# Mutating a minibinder against universal stress protein UspE

The target is universal stress protein UspE from Rhodobacterales, or possibly one domain of it.

Target sequence: MLPQVNDILFATDLSENANNALRHALSMAQAHDARVHVLHVTEPLTQDAIVTMQLFFQDEASRKKAIKDRHASVKAMLKTNQKDFVKSLSKEEKEAYKRVESVELVDGHPAESILQRAKEFNCGLIVMGTHEHGTGHTFIGTVVKRVLRRSSIPTLVVPHLG

Starting binder sequence: MSSEEKFKKLEEELEELIRKFLPFWTEEDMKKIIKAFKNILKRVKKKPISIAEIFFVESVLKAVVEQLEKEKQKDLKKIAEKILKKIRKLIKEN

The predicted pose of the binder on its target:
């Protein structure tokens, strides 16, 4: 019996290149009659960011507000990114977008969060994009490499459109 | 101006702004902040741009502009606003 794909995790880095990867995720979802879960993972504050925050913001209330504002800004960007993507779709493609079950922002380590959410949604496929290197060649980022190394779920890596 | 040149200029402008905060920081703390921002910008200029770090930089600069307004530091505020505008442009260009 062939494997079934009922849920697809699409991990976005919010770049323009991610839109092409999302088109591929929607195509796969249509072909399998599957749902798409869109995920962006916001990395933890680095030690450099922690030092900066501690020195710039003297009181804890201000530091908590800065963290909350950052999260809200990333969430707004994710929402705008999806809204703009939908506007760029044809009528037929907009019908395929209805297969998007969720659009989620998670704070954490990207590869680990992607794998955890794919497991929690019982996904049969992970879809991720790549990037253009400064020379115009496709670059497979650290997050994609980590997902490929660790995942038991098939991963579709969509090349950068040059 | 190349992307590398624009980023180096942004880095220099941020360092200059940070050094003008001396009344509020020790020399040791100023050095820590300059190092931290240089490391953050180094990671931001790599593709893909770190969304988490560039929005962090934006939030810090917003707070700096507000503080400089309260302290009536018009010249420093203008510098911080120019840098903030450049950061927001980088966010849009992602």
């Amino acid at each position: 019996m062939l494997p079934q794909v009922n849920d697809i995790l699409f991990a976005t880095d919010l770049s323009e290149n991610a839109n092409n990867a999302l088109r591929h995720a929607l195509s796969m979802a249509q072909a399998h009659d599957a749902r798409v879960h869109v995920l962006h993972v916001t990395e933890p504050l680095t030690q450099d960011a922690i030092v900066t925050m501690q020195l710039f913001f003297q009181d804890e209330a201000s530091r908590k507000k800065a963290i909350k504002d950052r999260h809200a800004s990333v969430k707004a960007m994710l929402k705008t990114n999806q809204k703009d993507f939908v506007k760029s779709l044809s009528k037929e493609e907009k019908e395929a977008y209805k297969r998007v079950e969720s659009v989620e922002l998670v704070d954490g380590h990207p590869a680990e969060s992607i794998l955890q959410r794919a497991k929690e949604f019982n996904c049969g496929l992970i879809v991720m994009g790549t990037h253009e290197h400064g020379t115009g060649h496709t670059f497979i980022g650290t997050v994609v490499k980590r997902v490929l190394r660790r995942s038991s779920i098939p991963t579709l890596v969509v090349p950068h459109l040059g | 101006m190349s992307s590398e040149e624009k980023f180096k200029k942004l880095e220099e402008e941020l360092e200059e702004l940070i050094r003008k905060f001396l009344p509020f920081w020790t020399e040791e703390d100023m050095k820590k902040i300059i190092k931290a921002f240089k490391n953050i910008l180094k990671r931001v200029k790599k593709k893909p741009i770190s969304i988490a770090e560039i929005f962090f930089v934006e939030s810090v600069l917003k707070a700096v502009v507000e503080q400089l307004e309260k302290e009536k530091q018009k010249d420093l505020k203008k510098i911080a606003e120019k840098i903030l505008k450049k950061i927001r442009k980088l966010i849009k260009e992602n």

All structures and binding effects described here are computed rather than measured.

## 1. F56D

Binder F56, on helix 3, rests against target L45, A49, T52, M53 and R70. The binder carrying F56D is predicted to bind far less well than the parent sequence, here the starting binder, and has no reliable placement on the target. Aspartate probably leaves this largely nonpolar pocket underfilled and brings a charge that is costly to bury. The mutation is dropped.

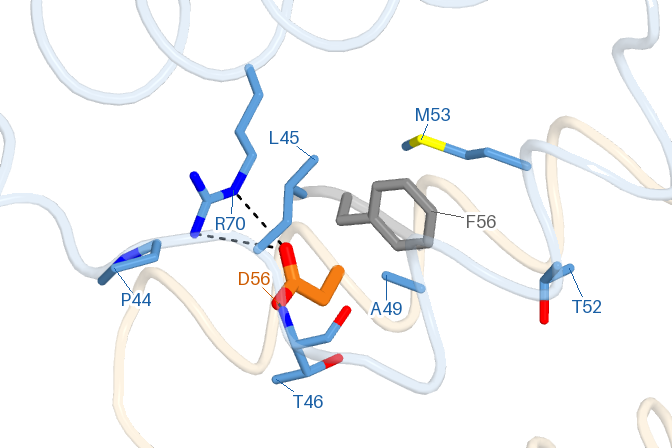
F56D near target L45, A49, T52, M53 and R70, with the old side chain gray, the new one orange and target residues blue. Each close-up shows one of several predicted models, with close polar atoms joined by dashes; the text follows the consensus of the predictions, so the two can differ.

## 2. R43K and F55E

Binder R43, on helix 2, hydrogen-bonds to target T46 and forms a salt bridge with D48. Binder F55, on helix 3, covers target S73, V74 and M77. With R43K and F55E, the predicted advantage goes heavily to the parent sequence, which stays. No dependable complex emerges. Glutamate may suit the greasy patch poorly, and lysine may not reproduce arginine's bonding, but their effects cannot be separated.

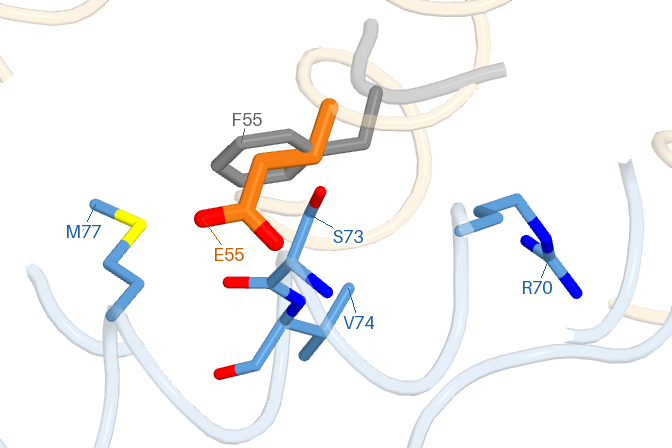
F55E overlaid beside target R70, S73, V74 and M77.

## 3. P48D and I51V

Binder P48 lies in a loop against target H131, while I51 on helix 3 touches target V74 and M77. The P48D and I51V variant loses much of its predicted affinity and is discarded. Its position on the target is uncertain. Removing proline could loosen the loop and valine offers less surface, though neither is tested alone here.

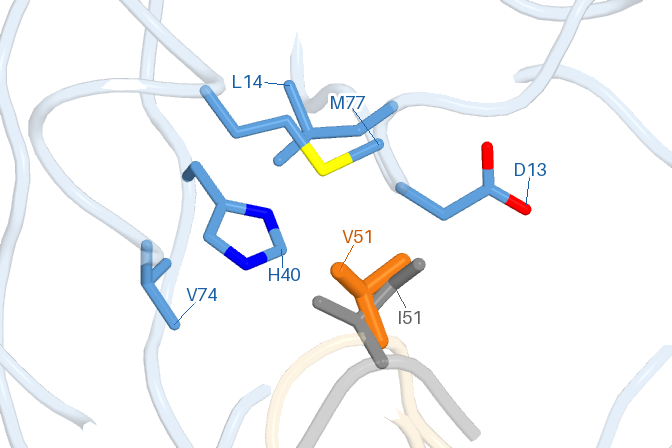
I51V near target L14, H40, V74 and M77.

## 4. L22V

Binder L22 is a loop residue with no persistent target contact. Variant L22V behaves in the model as an improved binder and becomes the parent sequence. Valine makes no lasting contact either, so the contacts do not explain the gain.

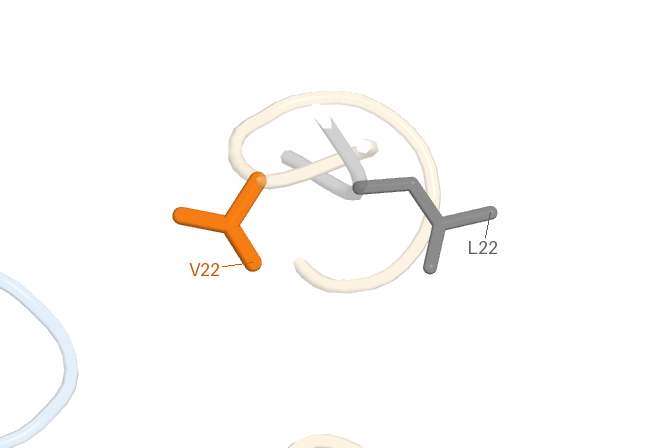
L22V in a superposition, with no target residue close enough to draw.

## 5. F37L

Binder F37, on helix 2, meets target T52 and F56. Modeling suggests that with F37L the binder loses affinity, so F37 stays. Leucine still reaches target T52 but not target F56, and losing that contact between aromatic rings may account for the decline.

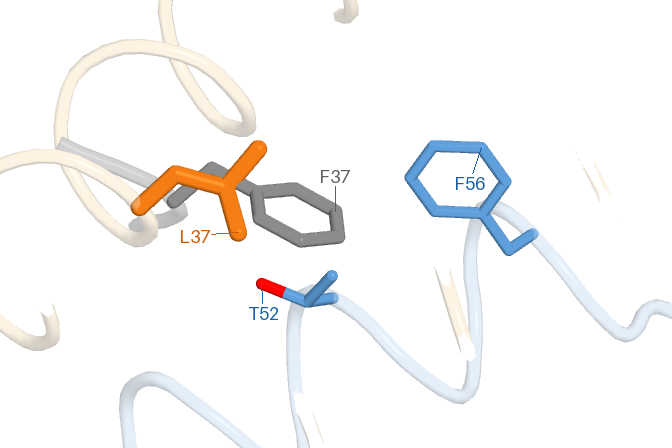
F37L beside target T52 and F56.

## 6. S59Y

Binder S59, on helix 3, touches target R70. With S59Y, predicted binding stays about level, and the parent sequence is retained. Tyrosine reaches target F57, A66 and D69 and hydrogen-bonds to D69, while binder F56 loses touch with target L45. The gains and losses may offset each other.

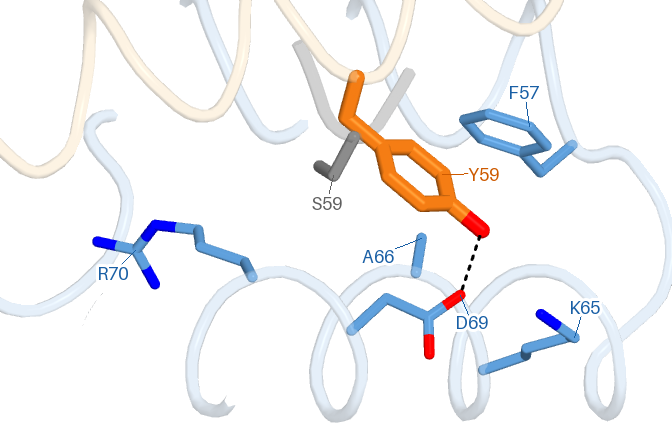
S59Y among target F57, A66, D69 and R70.

## 7. F55W, F56K and V60I

Along binder helix 3, F55 touches target S73, V74 and M77; F56 touches target L45, A49, T52 and M53; and V60 touches target F56 and F57. The design carrying F55W, F56K and V60I falls far short of the parent sequence in predicted binding and is dropped. The model finds no convincing arrangement. As with F56D, charge in the nonpolar pocket is a plausible cause, although the larger tryptophan and isoleucine could contribute.

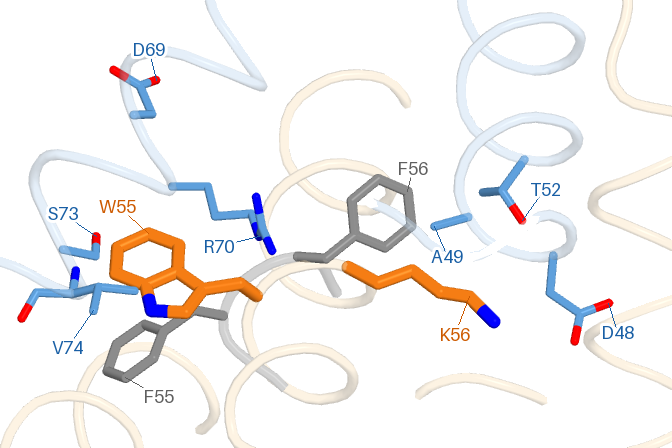
F56K and F55W overlaid near target A49, T52, R70, S73 and V74.

## 8. F56Y

Binder F56 occupies the pocket formed by target L45, A49, T52 and M53. F56Y against the parent sequence is roughly a tie in predicted binding, and is not adopted. Tyrosine keeps those contacts and adds hydrogen bonds to target T52 and the backbone of A49 and M53. The ring seems to be what matters, with the new bonds perhaps only repaying the cost of taking a hydroxyl out of water.

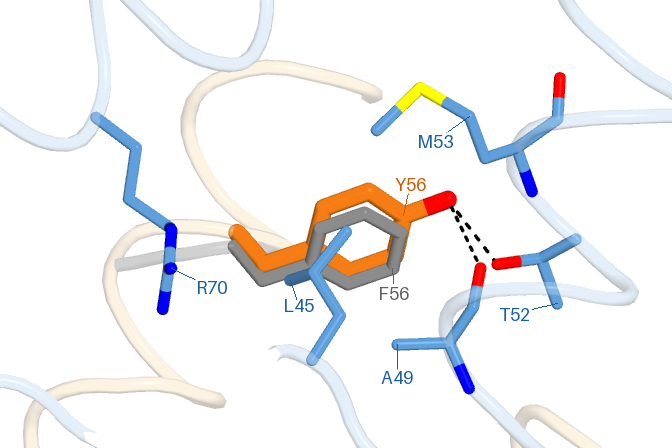
F56Y among target L45, A49, T52, M53 and R70.

## 9. R88E

Binder R88, on helix 4, has no regular partner on the target. The R88E variant loses predicted affinity, so arginine stays. Glutamate finds no partner either, and binder S59 gains a hydrogen bond to the backbone of target R70. These contacts do not explain the loss; the charge reversal might act at longer range or within the binder.

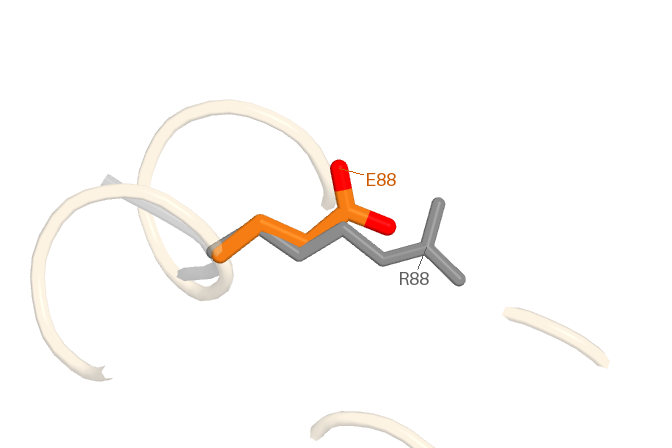
R88E, with no target residue near enough to draw.

## 10. F24T

Binder F24, in a loop, leans on target Q58. Variant F24T is modeled as about equivalent to the parent sequence, which is kept. Threonine gives up that contact, while binder A36 picks up target V51. The contact with target Q58 appears dispensable.

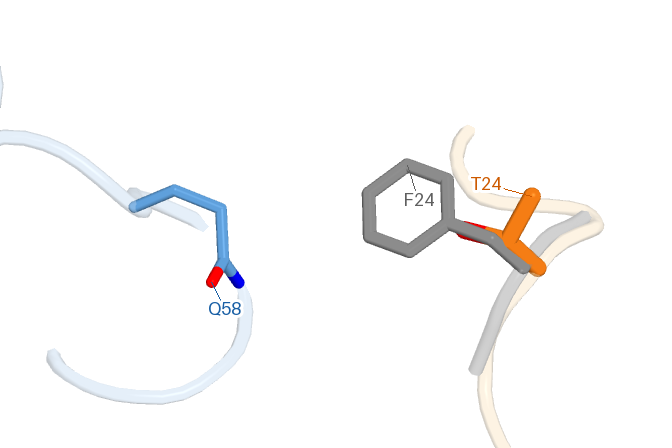
F24T beside target Q58.

## 11. R43L and F55Y

Binder R43 pairs with target D48, and binder F55 lies over target S73, V74 and M77. With R43L and F55Y, predicted binding drops sharply, and neither is kept. No trustworthy bound structure results. Leucine cannot form the salt bridge, and tyrosine's hydroxyl may fit poorly. As in design 2, both positions change together, so the blame cannot be assigned.

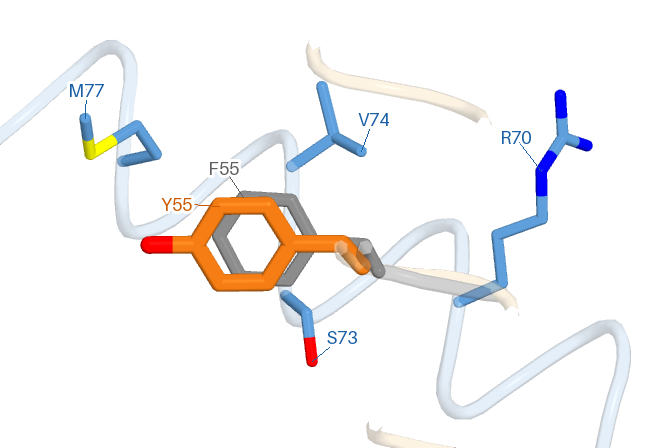
F55Y near target R70, S73, V74 and M77.

## 12. I33W

Binder I33, on helix 2, nestles against target T52, L55 and F56. The binder carrying I33W is expected to bind far more weakly than the parent sequence and is set aside. It cannot be placed with confidence. Tryptophan's double ring is probably too bulky for this space.

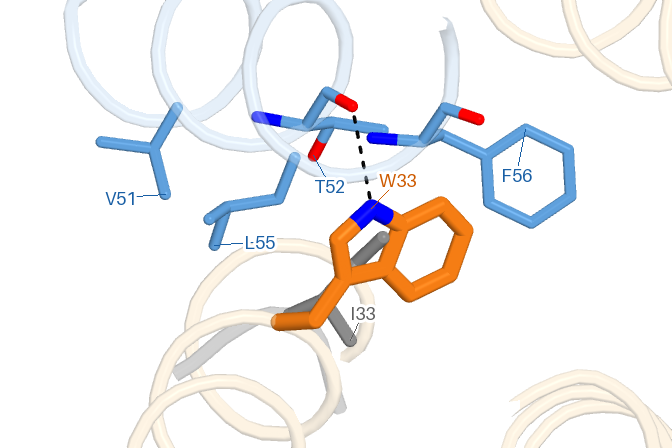
I33W beside target V51, T52, L55 and F56.

## 13. I40M, F55V and S59Y

Binder I40, on helix 2, touches target D48 and A49. On helix 3, binder F55 covers target S73, V74 and M77, and binder S59 meets target R70. With I40M, F55V and S59Y, the predicted advantage goes to the variant, which becomes the parent sequence.

Methionine keeps the old contacts and extends to target T52, valine sits against target R70 and V74, and tyrosine again reaches target F57 and A66 and hydrogen-bonds to D69. Elsewhere, binder V60 gains target T52 and binder N94 gains target S15. Since S59Y alone is neutral, the gain probably needs at least one of the other mutations, perhaps acting together with the tyrosine.

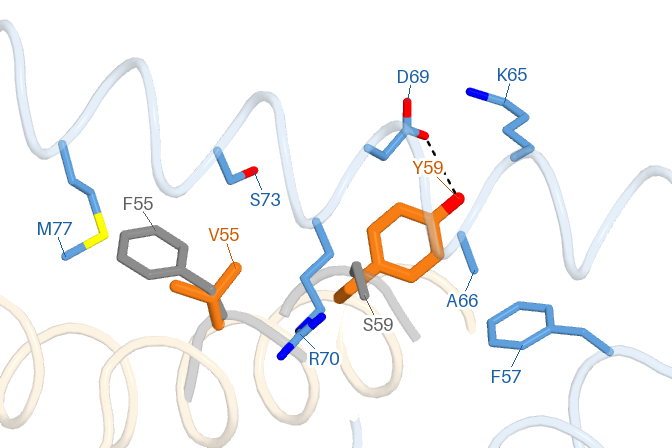
F55V and S59Y near target F57, A66, D69, R70, S73 and M77.

## 14. V22F and I33F

Binder V22 has no consistent target contact, whereas binder I33 touches target T52, L55 and F56. The V22F and I33F variant gains predicted affinity, and both mutations are carried forward.

Binder F22 just grazes target F56, and F33 keeps isoleucine's partners. Binder F24, A36 and F56 gain target Q58, V51 and R70, respectively, while binder F21 loses target F56 and binder F37 loses target T52 and F56. A single ring at position 33 may fit where tryptophan does not, but neither mutation can be credited alone.

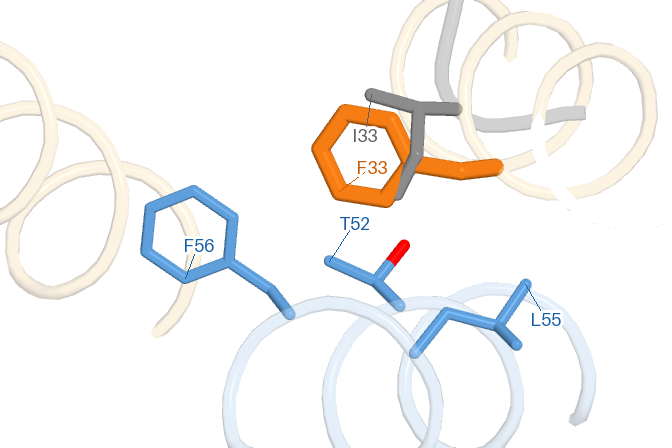
I33F against target T52, L55 and F56.

## 15. A52G and A63S

On binder helix 3, the backbone of A52 hydrogen-bonds to target R70, and A63 touches target F56. The variant with A52G and A63S is computed to be a better binder and becomes the parent sequence.

Glycine preserves the backbone bond, and serine touches target F57 as well as F56. Binder F37 and F56 regain target T52 and L45, respectively, and binder N39 hydrogen-bonds to target D48. Binder F24, W25 and I91 lose their respective contacts with target Q58, F56 and M77. The helices may be settling differently, with the role of each mutation unresolved.

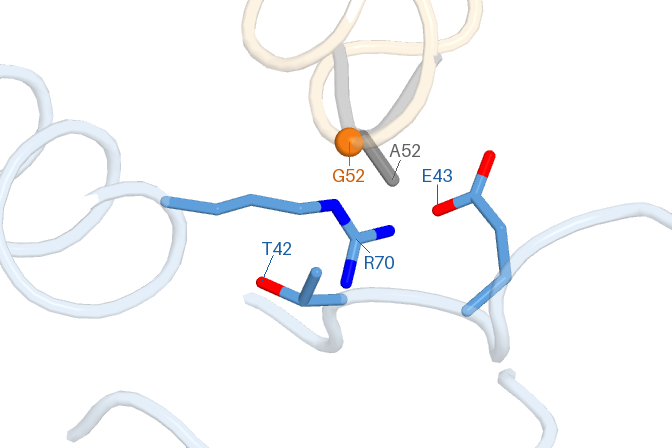
A52G near target T42, E43 and R70.

## 16. K45H and I51V

Binder K45, on helix 2, makes no sustained target contact, while I51 now touches target L14, H40, V74 and M77. Modeling suggests that with K45H and I51V the binder roughly retains its affinity, and the parent sequence stays. Histidine also lacks a partner and valine keeps isoleucine's, which may explain the tie even though binder S50 loses its hydrogen bond to target E43.

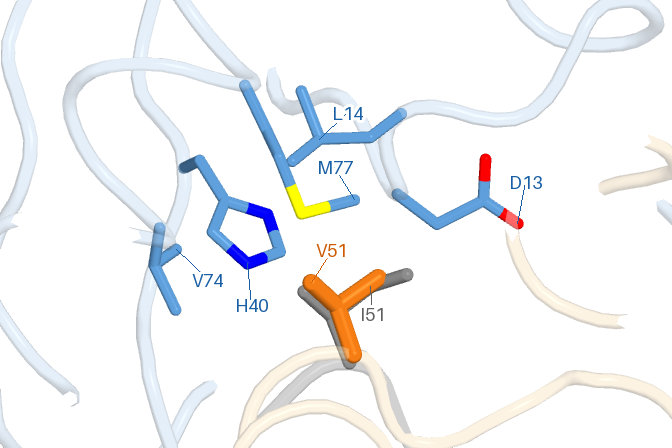
I51V among target D13, L14, H40, V74 and M77.

## 17. F24Q

In the current parent sequence, loop residue F24 has no stable target contact. With F24Q, predicted binding goes down, so F24 remains. Glutamine does not engage the target either. Binder I18 and W25 gain target F56, but binder F33, A36 and F37 lose target L55, V51 and T52, respectively. Because F24T is tolerated in an earlier parent sequence, this apparent loosening of helix 2 may be specific to glutamine or to the mutations adopted since.

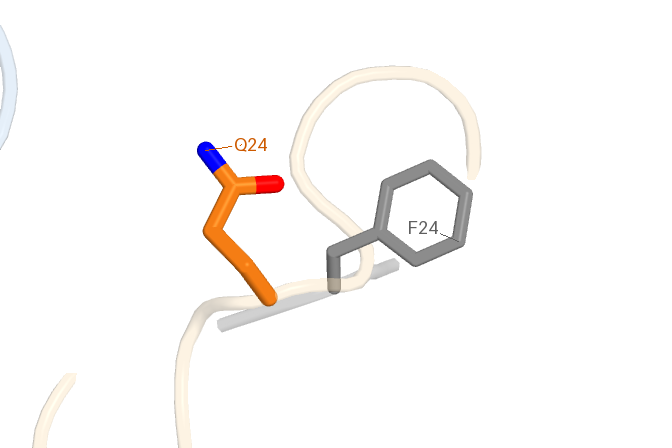
F24Q, with no target residue within drawing range.

## 18. I51V

Binder I51 sits against target L14, H40, V74 and M77. The design carrying I51V alone approximately matches the parent sequence in predicted binding and is not adopted. Valine keeps the same partners, and binder W25 regains target F56. Isoleucine's extra carbon seems unnecessary, which points toward P48D as the problem in design 3, although that design has a different parent sequence.

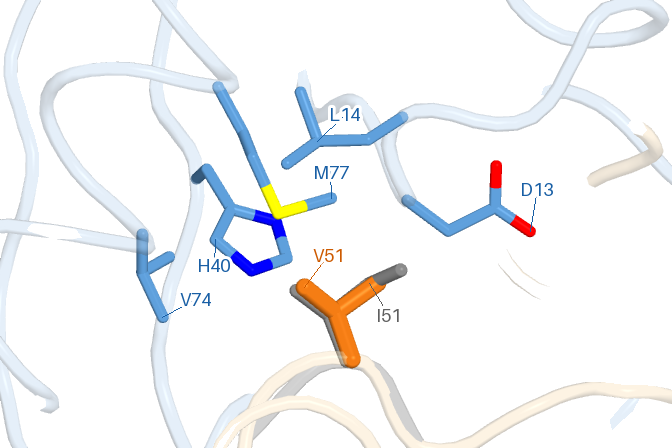
I51V beside target L14, H40, V74 and M77.

## The final design and what the target wants

The best sequence overall is design 15, predicted to bind far better than the starting binder through a confidently modeled interface. Relative to the start, it carries L22F, I33F, I40M, A52G, F55V, S59Y and A63S.

Final binder sequence: MSSEEKFKKLEEELEELIRKFFPFWTEEDMKKFIKAFKNMLKRVKKKPISIGEIVFVEYVLKSVVEQLEKEKQKDLKKIAEKILKKIRKLIKEN

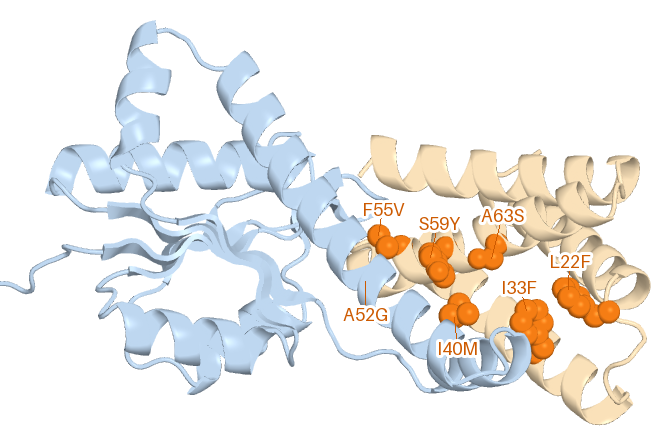
The whole final complex, with the target pale blue, the binder pale orange and side chains that differ from the start as orange spheres.

The predictions favor nonpolar coverage of the target from L45 to F57. Binder position 56 suits phenylalanine or tyrosine, in the pocket of target L45, A49, T52 and M53. Binder F33, F37 and M40 gather around target T52, with F33 also covering target L55 and F56. At the neighboring patch around target V74, position 51 accepts isoleucine or valine. The favored combination also has valine at 55, tyrosine at 59 and small residues at 52 and 63, though none is shown to help on its own.

Polar contacts complete the modeled interface: binder R43 and N39 engage target D48, binder R43 and E53 bond to target T46, binder Y59 bonds to target D69, and the backbone of binder G52 bonds to target R70.

The predictions disfavor charge at binder position 56, tryptophan at 33 and leucine at 37, as well as R88E and F24Q outside the direct contacts. Keeping R43 and P48 and avoiding charge at 55 also looks prudent, though that evidence comes only from combined mutations.